# Substitutions in a nanobody against a Streptomyces PknH-like domain

The surface this nanobody covered was a stretch of β-sheet and its surrounding loops on a PknH-like extracellular domain-containing protein from Streptomyces. Small and hydrophobic side chains lined the strands, while the loops were rich in serine and glycine. All structures here were modeled, so every effect on binding is a prediction, not a measurement.

Target sequence: MALLTKPLLTSALLPLSQMPAGWSTDNSSTSSGDKTFCDYRQPHKAQVQVFRTFQKGGGLTATVASVGLRQYASASDAAESFAAMEKALESCHKETYQGSVLKYSPMSVDKLGDSSLGVRIDSDGTTALQQFTLDGPTLINVGTGGLADAEADTAIKLLRDQVDRYEAAARQ

Starting nanobody: DVQLQASGGGSVQAGGSLRLSCVASQNILGSPFVGWYRQVPGSQRERVALILFDLTFLAGSVEGRFTISRDNAKNSIYLQMNNLKPEDSAVYYCRANRKRTYWGQGTQVTVSS

Structure prediction before any mutation:
Amino acid sequence: MALLTKPLLTSALLPLSQMPAGWSTDNSSTSSGDKTFCDYRQPHKAQVQVFRTFQKGGGLTATVASVGLRQYASASDAAESFAAMEKALESCHKETYQGSVLKYSPMSVDKLGDSSLGVRIDSDGTTALQQFTLDGPTLINVGTGGLADAEADTAIKLLRDQVDRYEAAARQ
Amino acid sequence: DVQLQASGGGSVQAGGSLRLSCVASQNILGSPFVGWYRQVPGSQRERVALILFDLTFLAGSVEGRFTISRDNAKNSIYLQMNNLKPEDSAVYYCRANRKRTYWGQGTQVTVSS
């Protein structure tokens, strides 16, 4: 797997044209920080990270999605970061985050890249599905969420499509 | 039953800015699902901005102009609205979901050309 520049890594994110019907993009989205799972702290900082968010509908129960690529200095750094997250999730079944109790449970995911894992997060009727694939020097993330159960079949398809798009860019 | 109190609306000329605030007397705005919605007479209430866990989402019509934020210490969420346009005129409502949906009472935003 080649290391990509930030512009090339950004172009490897899923475009709107590869999303199902009814989705739109949000280029202004921000993360409030590196929210992790319980006591997980990344052992390495990603050198480049990019993400894109999508929303389905504009109504009261709209569903959201995110796709992200975190590229580390090496495949070893990425693998250590993935393994640390996996270990943290083995012992973490709930935490309090910003006054809300988040409950963690395993999510089945396809075996993609070098390794994959999924976690379902429930809090007060809000659900998120977070999926991670380790692929060479890169940690690939696809998340979905909303007020109803997140669409697991959609989430699984998006991960496969995101992994495929990333590999097409990084294998060249 | 004081749930969510929205404020900060008003009248501005196009290109102006406003900052909306929403405060709760309880830890309702620490919810994993909080947001701002708007409604014009005769239309359905539409989502403007959302925080889902630690991510923010903005409607395409306000992308690059609006910002949503949360201050858990003040039990508040905010909507910073820049470069306002006449089509942004609406009643703005804050929302939070815990075990049920909580709405603010609304604050009017009026943008004149």

Numbering runs sequentially along each chain, with no antibody scheme. Each candidate was made from the best design so far, the incumbent, and compared with it.

## L52V, L58D, N97D and K99L

Swapping in L52V, L58D, N97D and K99L was predicted to leave a far weaker binder. No reliable pose emerged. In the starting design, binder Leu52 had rested on target Gly145, and the backbone of Leu58 had hydrogen-bonded to target Asp26 and Gln55. An aspartate beside Asp26 may have been repelled, but the four effects could not be separated.

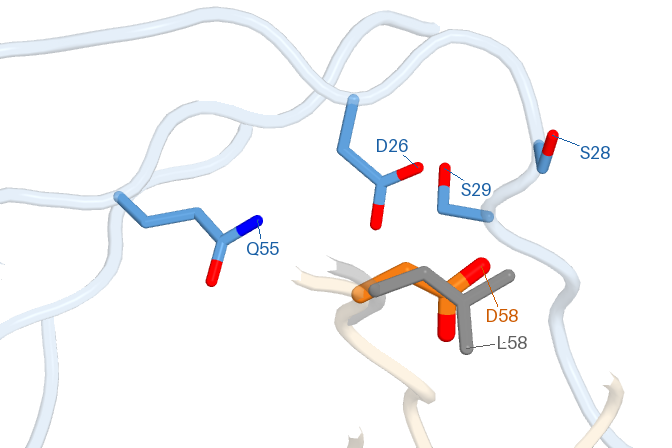
L58D laid onto the earlier pose near target Asp26, Ser28 and Gln55, with the old side chain gray, the new one orange and target residues blue. Throughout, dashed lines are the polar contacts of just the one model drawn; the description keeps to bonds found in a majority of the models.

## F57D

F57D came out as probably looser than the incumbent. In CDR2, Phe57 had covered target Thr53, Gln55 and Val64. Aspartate gave up that packing and put a negative charge near target Asp26, both plausible costs. Framework Arg47 also lost its backbone hydrogen bond to target Gly58.

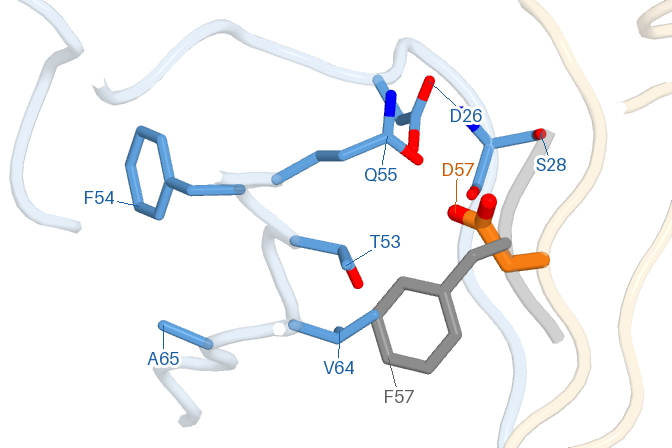
F57D with target Asp26, Thr53, Gln55 and Val64.

## F33L, L55F, L58F and R98M

Predicted affinity declined with F33L, L55F, L58F and R98M. Binder Phe55 gained target Phe51 and Thr53, and Phe58 reached target Ser28. However, Leu33 lost target Thr126, and Met98 gave up arginine's salt bridge to target Asp124 and its hydrogen bonds to Gly99 and Ser100. The losses may have outweighed the added packing.

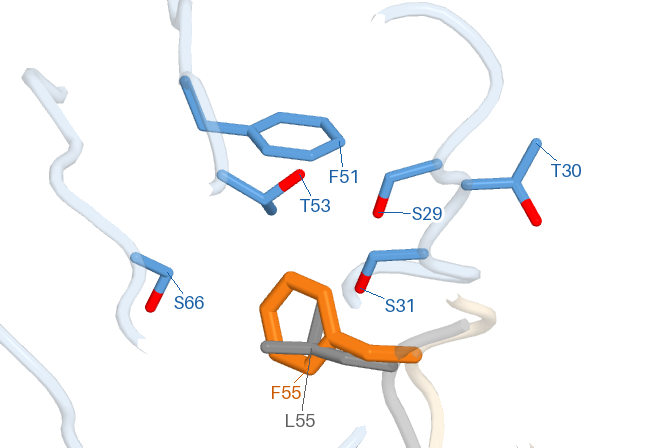
L55F with target Ser31, Phe51 and Thr53.

## G30S, L58Y, N97H and K99G

Relative to the incumbent, G30S, L58Y, N97H and K99G seemed to favor complex formation in the model. Binder Tyr58 kept its backbone hydrogen bonds and added packing on target Ser28. In CDR3, His97 touched target Gly125 as well as Leu147, and Gly99 formed a backbone hydrogen bond with target Asp124. Binder Ser30 kept the backbone bond to target Ser100. No single substitution could take the credit, and all four were carried forward.

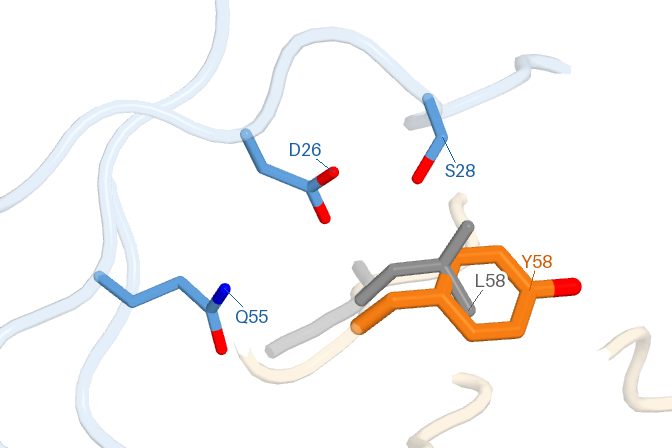
L58Y with target Asp26, Ser28 and Gln55.

## F33R

Following F33R, the complex showed severely impaired predicted binding. In the incumbent's CDR1, Phe33 lay against target Ala62 and Leu147. Arginine still touched Leu147 and hydrogen-bonded to the Ala62 backbone, but that was probably poor compensation for putting a flexible, charged side chain on a nonpolar patch.

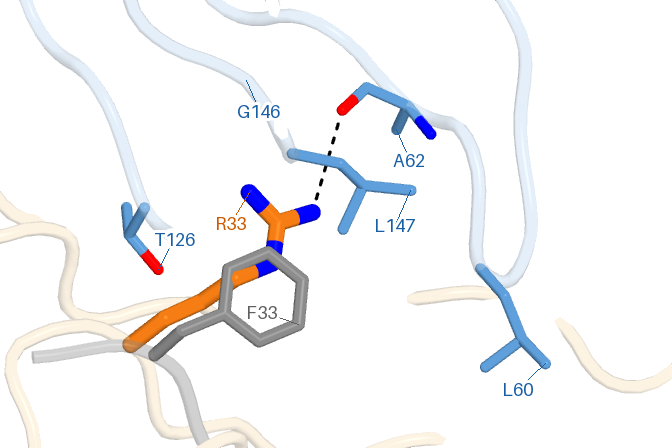
F33R with target Ala62, Thr126 and Leu147.

## L55M

When L55M was introduced, predicted binding held steady. Binder Leu55 had packed against target Ser31, whereas methionine only brushed Ser31, Thr53 and Ser66. Binder Thr56 also lost its backbone bond to target Ser29. Neither contact appeared essential, and the incumbent stayed.

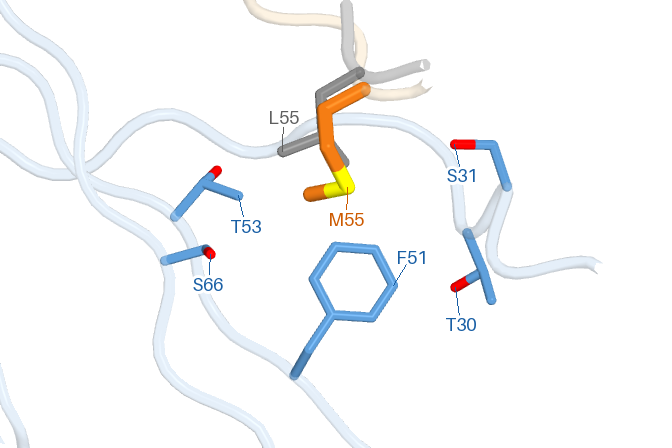
L55M with target Ser31, Thr53 and Ser66.

## R98E

Swapping in R98E gave a weaker predicted binder. Binder Arg98 had formed a salt bridge with target Asp124 and a hydrogen bond to Ser100. Glutamate lost both while still lying against Asp124, so attraction probably turned into repulsion.

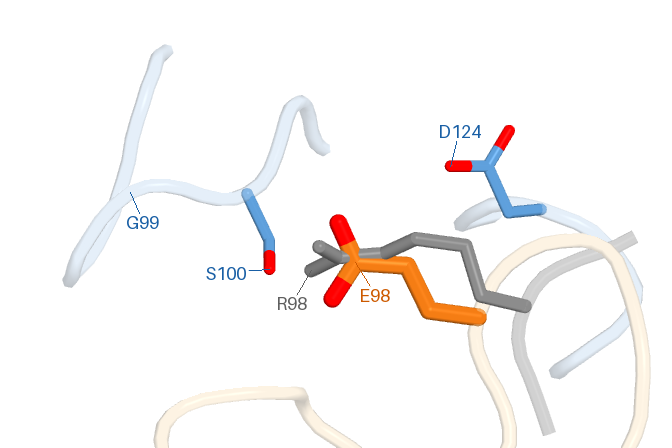
R98E with target Gly99, Ser100 and Asp124.

## L52T

L52T was flagged as probably much looser than the incumbent. Binder Leu52 had sat on target Gly145, where the lack of a side chain left room for a partner's. The shorter, polar threonine lost that contact and only grazed target Val64, likely leaving the space unfilled. Binder His97 also slipped off target Gly125.

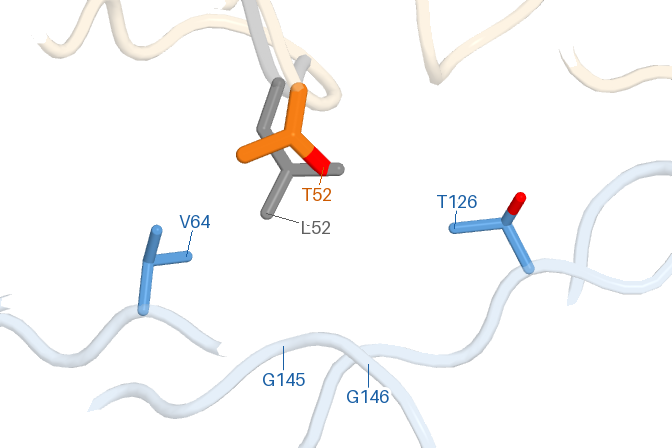
L52T with target Val64, Gly145 and Gly146.

## S30D, S31T, L52M and F53E

Expected affinity fell steeply with S30D, S31T, L52M and F53E. The candidate could not be placed with confidence. Binder Phe53 had nestled among target Leu102, Ile121, Thr126 and Ala128, a largely hydrophobic site where glutamate would be costly to bury. That made F53E a natural suspect, though Leu52 and two CDR1 serines changed too.

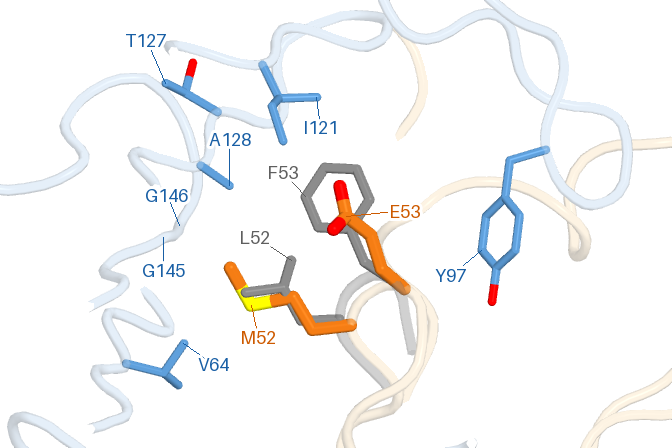
F53E and L52M laid onto the earlier pose near target Val64, Ile121, Ala128 and Gly145.

## R95Y

Compared with the incumbent, R95Y seemed to disfavor the modeled complex. Binder Arg95 had reached from CDR3 to hydrogen-bond with the backbone of target Leu60. Tyrosine lost that bond and made only glancing contact with target Leu147, suggesting that arginine's reach and hydrogen-bond donors mattered.

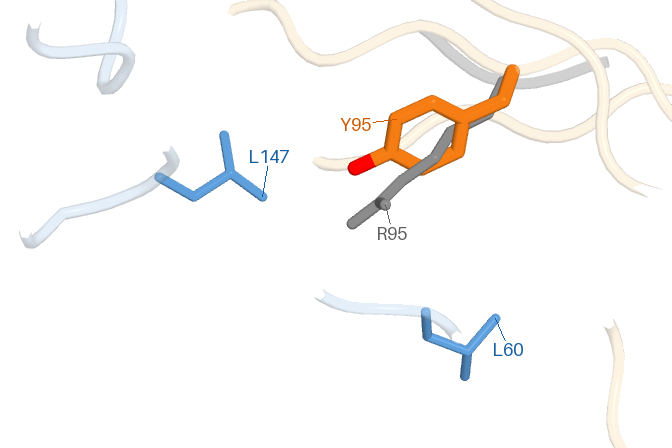
R95Y with target Leu60 and Leu147.

## F33W

After F33W, predicted binding was impaired. The larger ring kept target Leu147 but traded Ala62 for Thr126, which binder Pro32 no longer touched. Since leucine and arginine had also appeared here in weaker candidates, the site seemed to prefer phenylalanine's particular size and shape.

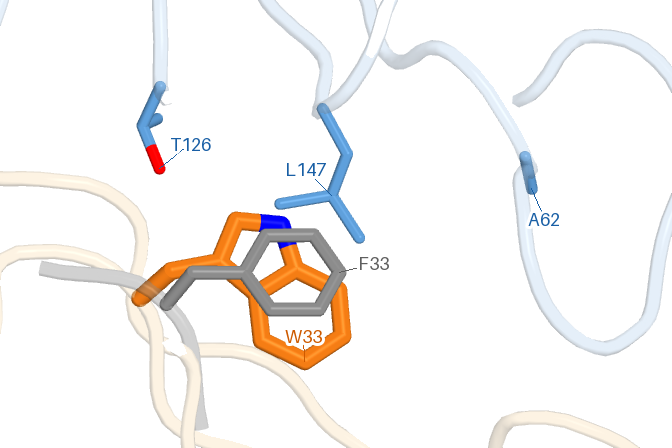
F33W with target Ala62, Thr126 and Leu147.

## T56I, F57S, H97N and G99K

When T56I, F57S, H97N and G99K were introduced, predicted binding declined. Binder Thr56 had been hydrogen-bonded to target Ser29 and Thr30. Isoleucine, lacking a hydroxyl, kept only the backbone pairing with Thr30. Binder Ser57 bonded to target Asp26 and Ser29 but abandoned the packing on the sheet, and Asn97 lost target Gly125.

The cost could have come from any of these. Binder Lys99 retained the backbone bond to target Asp124, so that bond did not require glycine.

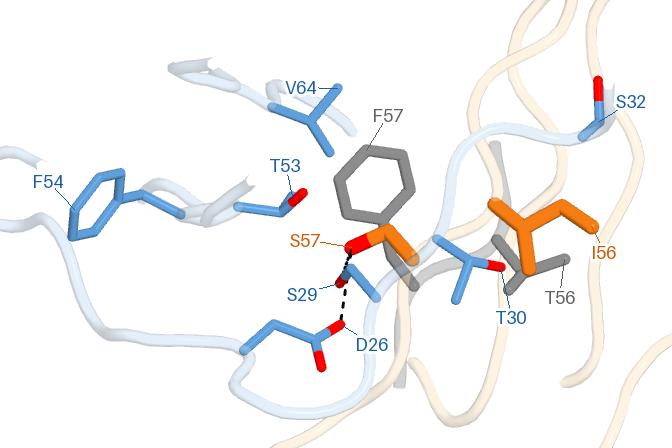
F57S and T56I with target Asp26, Ser29, Thr30, Thr53 and Val64.

## L55Y, T56N, F57W and R95H

Swapping in L55Y, T56N, F57W and R95H was expected to leave a much weaker binder. The model settled on no dependable pose. Larger rings on both sides of binder position 56 may have crowded CDR2 against the target, and the substitutions also removed Thr56 and Arg95, both hydrogen-bonding partners. The cause remained unresolved.

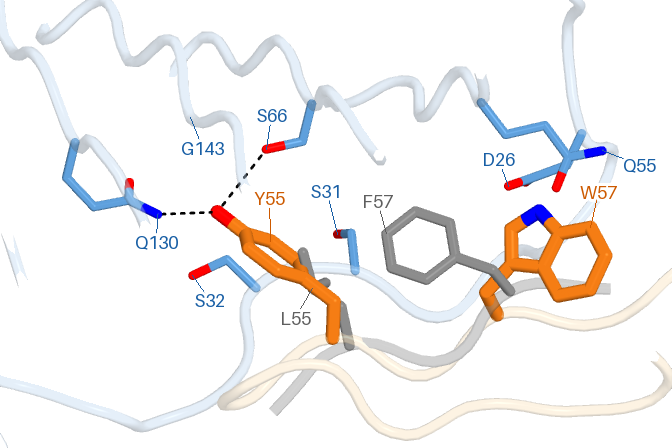
F57W and L55Y with target Asp26, Ser31, Gln55 and Ser66.

## T101D

T101D came out as probably tighter than the incumbent. Neither threonine nor aspartate at this CDR3 position made steady contact with the target. Elsewhere, framework Arg47 gained packing on target Gly58 and a hydrogen bond to the Gly59 backbone, and framework Glu63 packed against target Asp26, while binder Pro32 left target Thr126. Any benefit was presumably indirect, as local contacts did not explain it. Asp101 was carried forward.

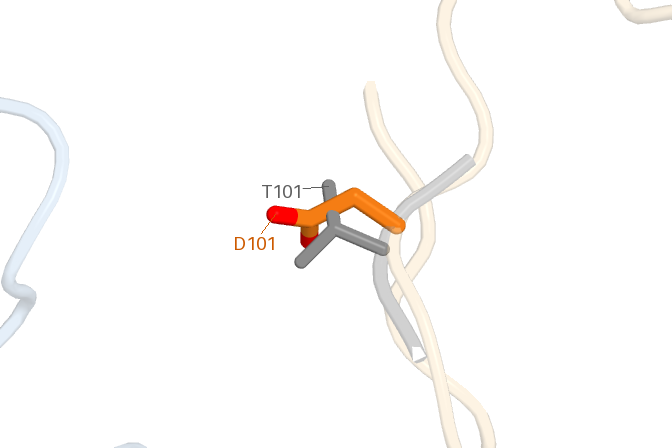
T101D, with no target residue close enough to be drawn.

## I28V, T56I, Y58I and H97N

Predicted affinity dropped sharply with I28V, T56I, Y58I and H97N. Binder Tyr58 had by then been lying across target Asp26, Ser28 and Ser29, but Ile58 merely grazed Asn27 and lost the backbone bonds to Asp26 and Gln55. Binder Ile56 lost all its hydrogen bonds, and Asn97 lost target Gly125. Binder position 28 had no steady contact either way.

Framework Arg47 gained a salt bridge to target Asp26 but let go of target Gly57 through Gly59. Together, this suggested that CDR2 and the nearby framework had loosened from the target's loops.

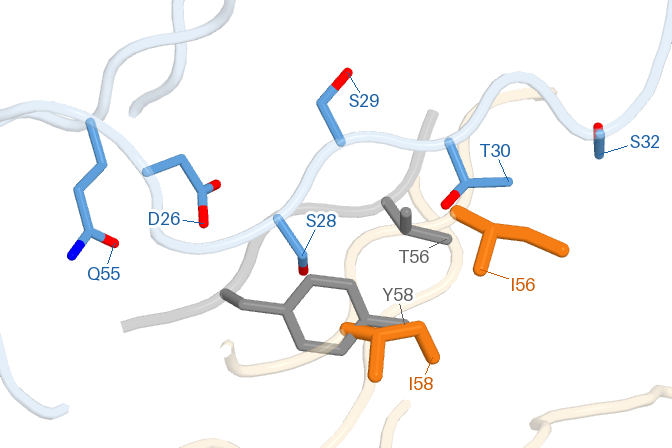
T56I and Y58I with target Asp26, Ser28, Ser29, Thr30 and Gln55.

## R98K

Relative to the incumbent, R98K seemed to leave the modeled complex about as favorable. Lysine lost the hydrogen bond to target Ser100 but still lay against Asp124. Given the glutamate result, positive charge probably mattered more here than arginine's exact bonding. The incumbent kept Arg98.

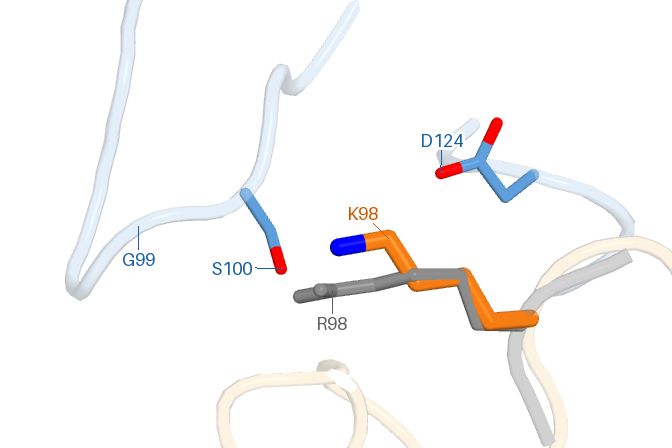
R98K with target Gly99, Ser100 and Asp124.

## The final design

The best design overall was the T101D candidate, which also carried G30S, L58Y, N97H and K99G. It was predicted to bind far better than the starting nanobody, with moderate confidence in the modeled interface.

Final nanobody: DVQLQASGGGSVQAGGSLRLSCVASQNILSSPFVGWYRQVPGSQRERVALILFDLTFYAGSVEGRFTISRDNAKNSIYLQMNNLKPEDSAVYYCRAHRGRDYWGQGTQVTVSS

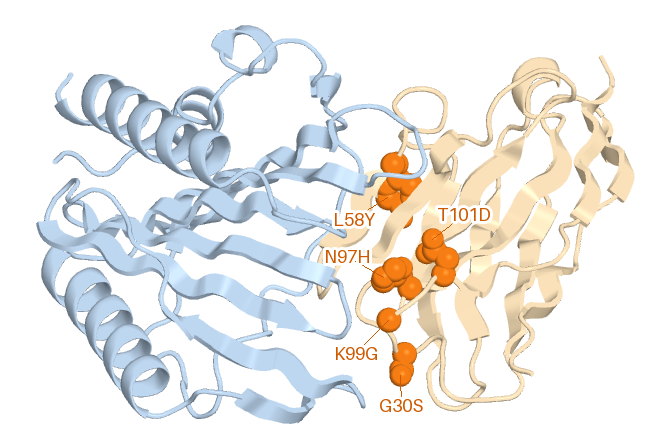
The whole final complex, with the target pale blue, the binder pale orange and side chains that differ from the start as orange spheres.

## What this target wanted from a binder

The predictions favored well-fitted hydrophobic side chains over the sheet and its edge: binder Phe33 on target Ala62 and Leu147, Leu52 on target Gly145, and Phe57 on target Thr53 and Val64. Binder Phe53 filled the site around target Leu102 and Ile121, though it was never changed alone. Framework Tyr37 and Trp103 packed on target Leu60 and went untested.

Along the loops, the predictions favored hydrogen bonds from binder Thr56 to target Ser29 and Thr30, from Arg47 to the target's glycine-rich turn, and from Arg95 to the backbone of target Leu60. Binder position 98 suited arginine or lysine beside target Asp124, and position 55 accepted leucine or methionine. Tyr58 and His97 added loop packing, but only as part of a group, while Asp101 appeared to help without steady target contact.

The changes to avoid, by these predictions, were acidic residues facing target Asp26 or Asp124, polar or charged replacements in the hydrophobic core of the interface, and larger rings that displaced an existing contact, as at binder positions 33 and 95.